The binder covers a broad surface of a DUF4340 domain-containing protein from Eubacteriales, spanning a hydrophobic N-terminal helix, the exposed faces of several strands and the adjoining loops. It is a 63-residue minibinder with two helices.

Target sequence: MNVSKGFLKKLFGKDRIESVVLKENGFTIRMEKGEEIPLAFDQVKAVKSNFYFDQSTPYRMVTFVMKDEKEYTLNVSSDRAEIDSILQHYAKYQLQGDLPENVGAIKLILQYGLNDYTLRLENGSLIETKNGQESIYPLSTMEYYRVDKPSNLINLKFKDKKMFVRLSALHVTNLWLVMQILERVSEDKSWLI

Starting binder sequence: LKVKEKDAPFFQALLFKVLGEPLFAEGKRRADESDDEEAVFREYSRQVQELKREIREVVAELQ

In silico complex, binder last:
Amino acid sequence: MNVSKGFLKKLFGKDRIESVVLKENGFTIRMEKGEEIPLAFDQVKAVKSNFYFDQSTPYRMVTFVMKDEKEYTLNVSSDRAEIDSILQHYAKYQLQGDLPENVGAIKLILQYGLNDYTLRLENGSLIETKNGQESIYPLSTMEYYRVDKPSNLINLKFKDKKMFVRLSALHVTNLWLVMQILERVSEDKSWLI
Amino acid sequence: LKVKEKDAPFFQALLFKVLGEPLFAEGKRRADESDDEEAVFREYSRQVQELKREIREVVAELQ
């Protein structure tokens, strides 16, 4: 890895978000230097975050990626409860409602930003589109998921499939929501009888 | 440029977001073209672990 000192100075020296205030249909960020920026949920393209660098615990930072490609990055360490509330409200916006008890009712794009590859939930299945071809993975056949800490991937194992379906934590549309969904699917193991 | 010890995890995550996104995009593209997806993702995992090590070193040098 070769990064210049100028690149690091530019990246690490940006004005930081001081606080975030939830609003009816979005949130307002207040920058440390005083600028207030209202952001509407319908203008958010994705909410990117990471696990801790070598841990499965989410949210050392949260980046709001807007439809105009502007990005706003928040350090989670100081306002965790408010950030969790914003992520939950954004998830409610994405779902157009609360997280349903029956995860099979969810219609949601989970991962995009890769030209030839998308993952979505629809009709009780995870649908993978790759090079114009669809593969269908019924959620009822998901055996487990695993966070692979070294690679920062989430690996999904489906019955009778040799290969994992792999999610990149950096490329999912809302990591908080994806983890809630996967946890719900794993908890509802009664279908494995 | 000086990084406080308490802020190191945030700067590590920020740098990983910028540098790690291209790695997965390339790894996925190569896996789609390969007869051996496991080998491609094994190499991807090695690259991510190396990147994380280098990021940790860069941020530590700024403390």

All structures and effects on binding are computational predictions, not measurements. Each design is compared with its parent, the best design up to that point. Residues belong to the binder unless marked as the target's.

## Design 1

In this model, Q12→D, K17→W and V48→L appear to leave the binder much worse at binding the target. W17 still lies against target M61 and T63 but cannot form lysine's salt bridge to target E71, a plausible cost. D12 only grazes target Y52, and L48 meets target S151 as valine does. The starting design remains the parent.

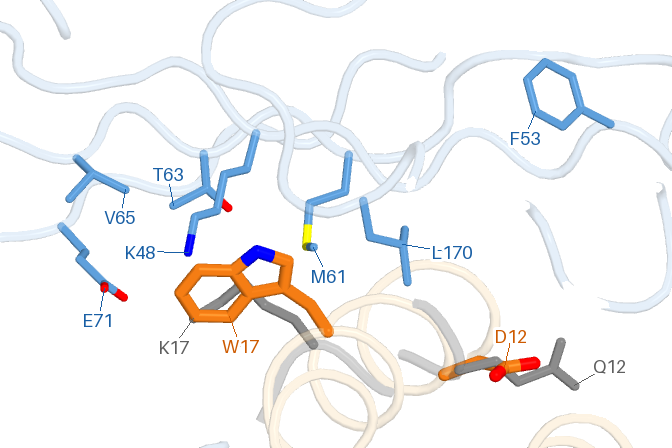
K17→W and Q12→D near target K48, M61, T63 and E71, with old side chains gray, new ones orange and target residues blue. These views use one predicted model apiece and draw its polar contacts as dashes; the text goes by what most predictions agree on, which may be fewer bonds.

## Design 2

Predicted consequence of L15→Q, L51→V and K52→R: greatly weakened binding. Q15 loses target F12 and places a polar amide against target L8 and L11, probably a poor match. Here R52 lacks lysine's hydrogen bonds to the backbone of target F53 and K149, while V51 gains firmer contact with target M1. The edits are dropped.

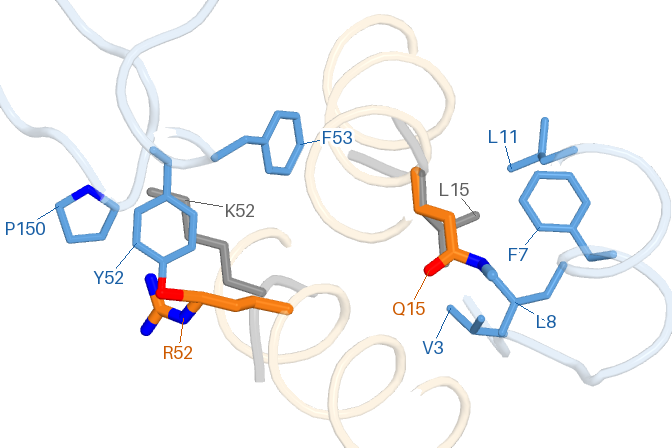
K52→R and L15→Q with target L8, L11, Y52, F53 and P150.

## Design 3

The mutant with F24→Q, E38→G and E54→Q is classified as strongly affinity-reducing in the prediction. No reliable bound structure emerges, so the new contacts are unknown. In the parent, which is retained, F24 nestles among target L114, L153, S168 and H171, E38 touches target M163, and E54 hydrogen-bonds to the target M1 backbone. Losing the ring may matter, as may glycine's tendency to destabilize helices.

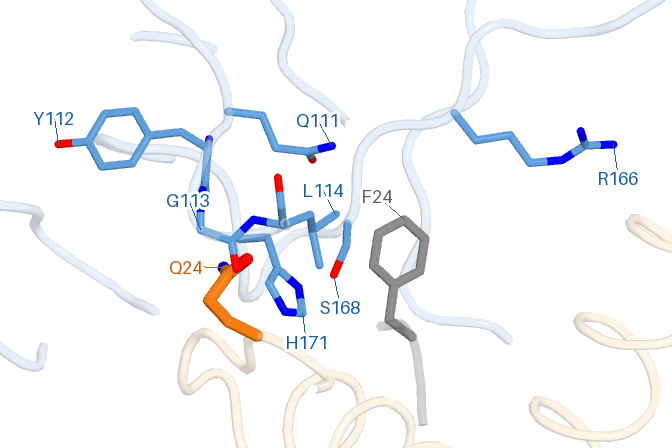
F24→Q laid onto the parent's pose, near target L114, S168 and H171.

## Design 4

Modelled together, F24→N, K52→M and R56→H appear to make a far poorer binder, again with no dependable placement on the target. The edits remove the ring at 24, the amine that bonds to the backbone of target F53 and K149, and the arginine paired with target D54. Any of these could contribute, and none of the edits is kept.

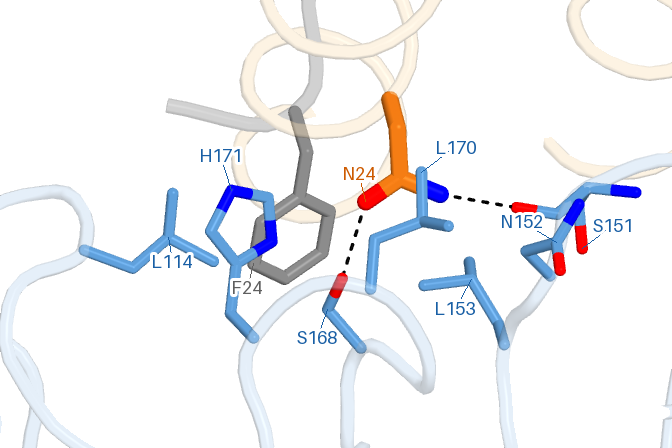
F24→N with target L114, L153, S168 and H171.

## Design 5

Computed consequence of K17→N, A25→L and L51→F: much weaker binding. N17 hydrogen-bonds to target N50 but, like tryptophan, gives up the salt bridge to target E71. L25 and F51 press more fully against target L114 and M1, respectively, although F24 loses target L114. The added hydrophobic contact apparently fails to compensate, and the parent stands.

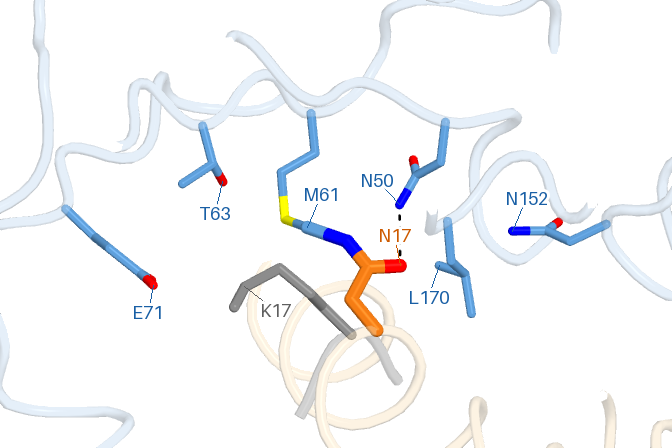
K17→N with target N50, M61, E71 and L170.

## Design 6

For P9→H, K52→Y and E54→P, the predicted class is strongly affinity-reducing. The complex is too uncertain for contacts to be read. P9 has no persistent partner in the parent, but tyrosine replaces the backbone-bonding amine at 52, and proline may distort the second helix where it meets target M1. The edits are discarded.

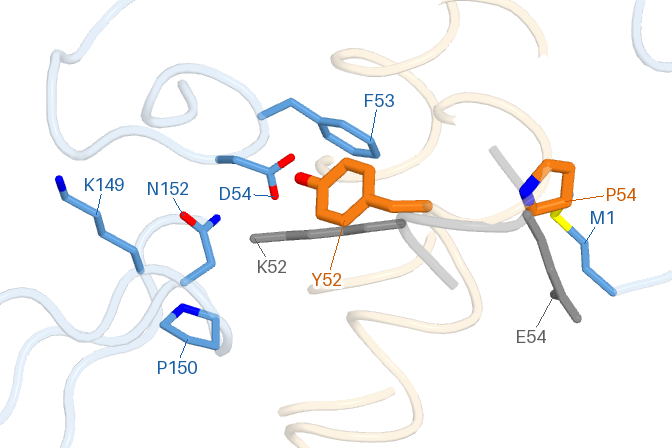
K52→Y and E54→P laid onto the parent's pose, near target M1, F53 and K149.

## Design 7

In this model, E21→Y, K52→R and L62→V appear to leave the binder better at binding the target. Y21 gives up a salt bridge to target K48 but lies against that residue and target L170 and H171, adding a backbone hydrogen bond to the last. R52 bonds to the backbone of target K149 and P150, while V62 only brushes target F12, which leucine contacts fully.

K52→R also occurs in design 2, so its companions apparently matter, and the ring at 21 is a plausible but unproven source of the gain. This design becomes the parent.

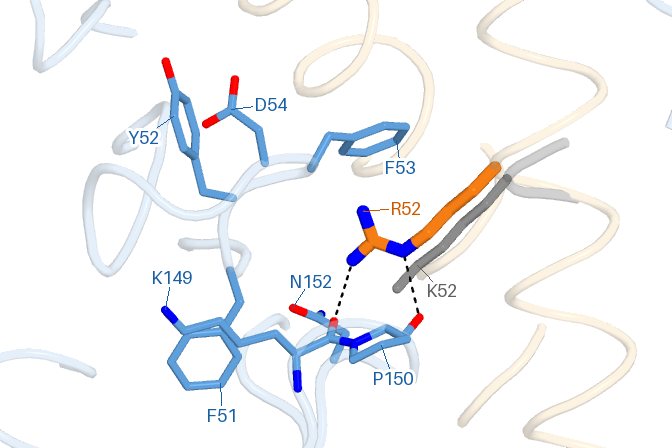
K52→R with target F53, K149 and P150.

## Design 8

Expected consequence of L1→M, F24→Y and Y44→F: weakened binding. M1 preserves leucine's contacts with target L8, K9 and F12. F44 loses tyrosine's hydrogen bond to the target S151 backbone, while Y24 takes up a bond there and loses target L153. Moving the hydroxyl between rings may disturb their fit, and the parent is unchanged.

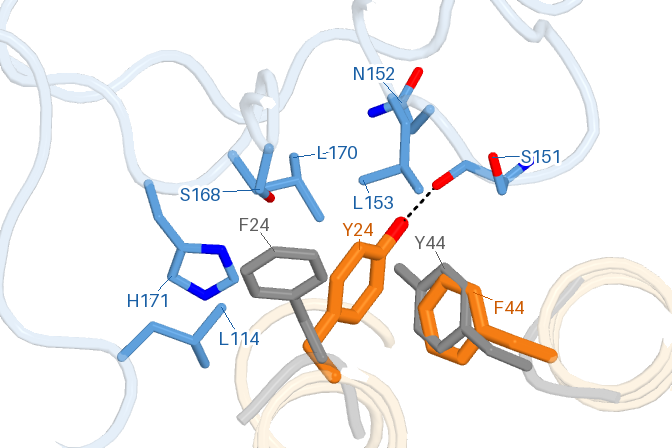
F24→Y and Y44→F with target S151, L153, S168 and H171.

## Design 9

The mutant with K28→L, F41→W and R52→K is predicted to be strongly affinity-enhancing. L28 keeps contact with target Y117 and removes a positive charge beside target K130, at the price of a salt bridge to target E128. W41 offers a broader ring to target R166, whose flat, charged end suits aromatic partners. The restored K52 bonds to target N152 and the backbone of target F53 and K149.

Relieved repulsion, better packing and these bonds could all contribute. All three edits pass into the new parent.

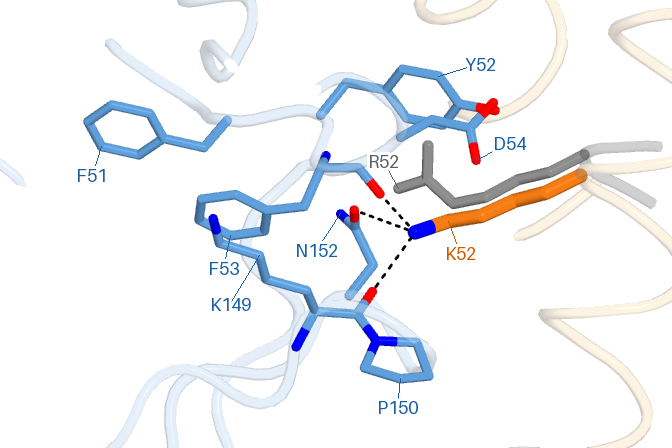
R52→K with target Y52, F53, D54, K149 and N152.

## Design 10

D7→N, F24→H and R56→F appear, in the model, to make binding much worse. N7 loses the salt bridge to target R16, and F56 loses the one to target D54 without finding another partner. The more polar H24 meets target S168 and H171 but leaves target L153. Lost charge pairing and hydrophobic contact are likely causes, and the edits are set aside.

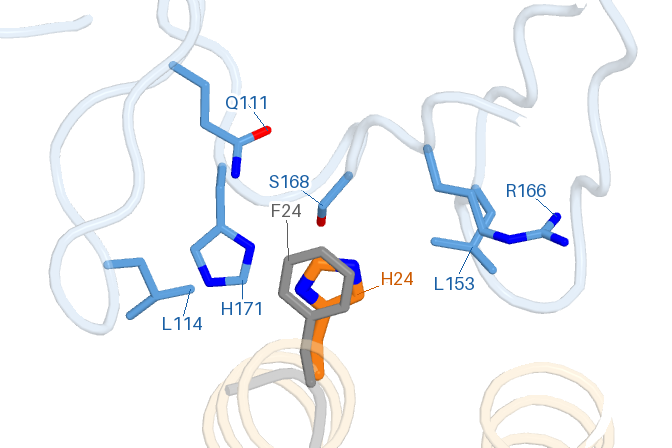
F24→H with target L153, S168 and H171.

## Design 11

Predicted consequence of F11→Y, L15→I and R29→E: roughly preserved binding. Y11 stays against target F12, bonds to its backbone and adds target L11. I15 loses target F12 but keeps target L8 and L11, and E29 scarcely reaches target N115. Conservative replacements seem tolerated along this hydrophobic helix, but with no clear gain the parent stays.

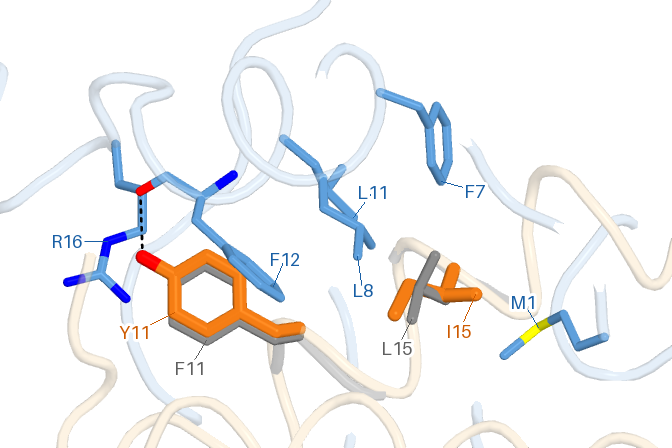
L15→I and F11→Y with target L8, L11 and F12.

## Design 12

With F10→I, E38→K and K52→N, the computed classification is strongly affinity-reducing. I10 touches only target N75, whereas phenylalanine spans target R16, Y59, M61 and T73. N52 bonds to target Y59 instead of lysine's partners, and K38 largely withdraws from target M163. The shorter side chains at 10 and 52 probably lack the necessary reach. No edit is carried forward.

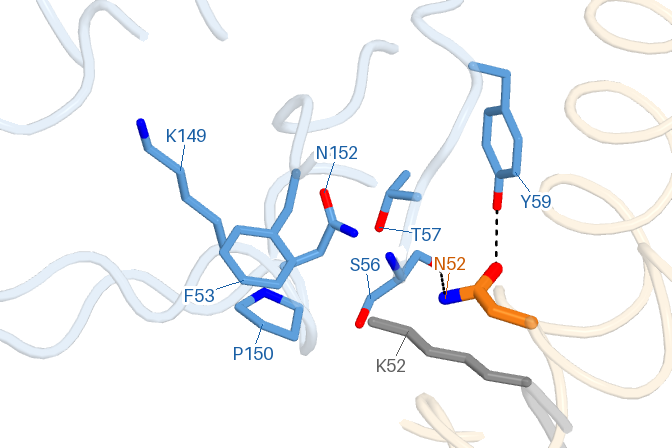
K52→N with target F53, Y59, K149 and N152.

## Design 13

In this model, D7→E, Q12→M and Y44→R appear to give a far weaker binder. E7 retains the salt bridge to target R16, and M12 contacts target F53 in place of Y52. R44 makes no lasting contact, whereas tyrosine rests on target S151 and L153, so losing that ring is a likely cost. The parent is kept.

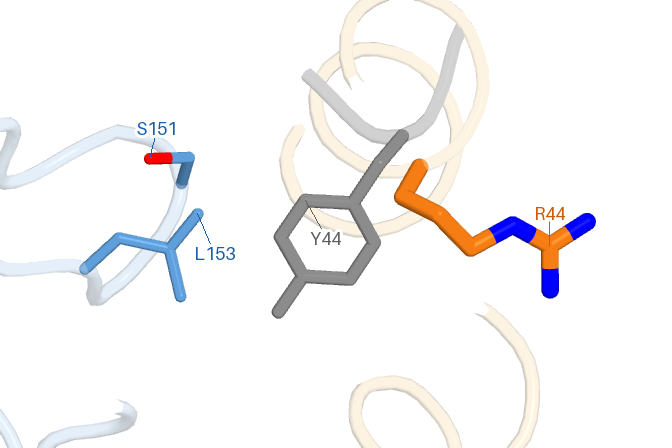
Y44→R with target S151 and L153.

## Design 14

Modelled consequence of F11→Q, L15→T and I55→L: greatly weakened binding. Q11 still touches target F12, but without an aromatic face. T15 meets target F7 and L8 while losing target L11 and F12, and L55 shifts from target M1 to V3. As in design 2, polar side chains seem ill-suited to this helix, and the edits are not adopted.

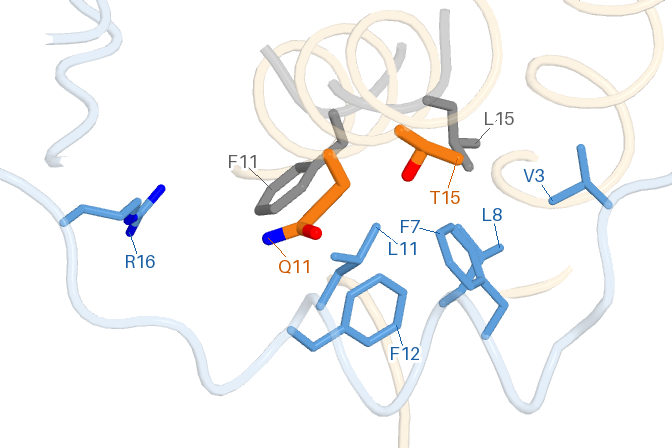
L15→T and F11→Q with target F7, L8, L11 and F12.

## Design 15

The mutant with L28→K, E54→N and V59→S is expected to be strongly affinity-reducing. K28 regains the salt bridge to target E128 but again sits near the like charge of target K130. N54 loses the hydrogen bond to the target M1 backbone, and S59 loses valine's contact with target F12. The result fits a preference for leucine at 28 without isolating it, and the parent remains.

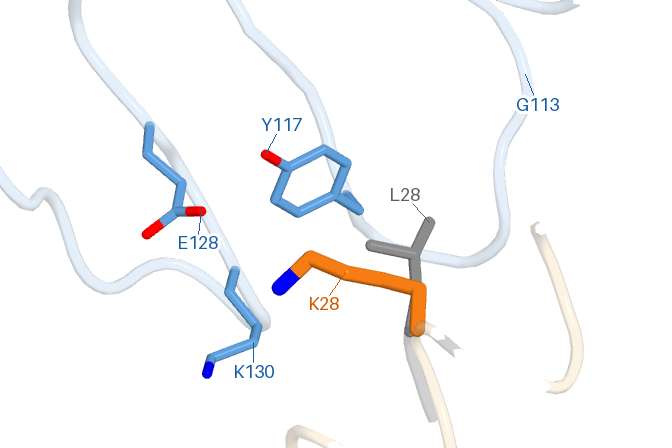
L28→K with target Y117, E128 and K130.

## Overall best design

Design 9 is the best overall and is predicted to bind far better than the starting design, with a confidently modelled interface. Its net edits are E21→Y, K28→L, F41→W and L62→V.

Final binder sequence: LKVKEKDAPFFQALLFKVLGYPLFAEGLRRADESDDEEAVWREYSRQVQELKREIREVVAEVQ

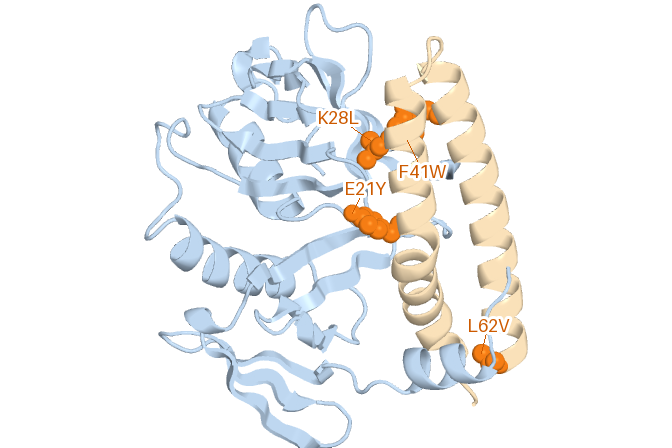
The final complex, with the target pale blue, the binder pale orange and side chains that differ from the start as orange spheres.

## What the target favors

Because edits always come in groups, preferences at single positions are inferences. The predictions favor hydrophobic side chains against the target's N-terminal helix: an aromatic at 11, leucine or isoleucine at 15, and valine at 59. Rings are favored across the rest of the surface, with F10 over target Y59 and M61, Y21 beside target H171, F24 and Y44 against target L153, and W41 on target R166.

Among polar contacts, the predictions favor an acid at 7 for target R16, lysine at 17 for target E71, and E54 at the target's N-terminus. Position 52 suits a long, positive hydrogen-bond donor near the target K149 backbone, lysine in the best design, while position 28 suits an uncharged side chain beside target K130.

The predictions argue against small polar side chains at 11 and 15, replacing F24, removing the ring at 44 or the charge at 17 or 52, and placing proline or glycine within the second helix.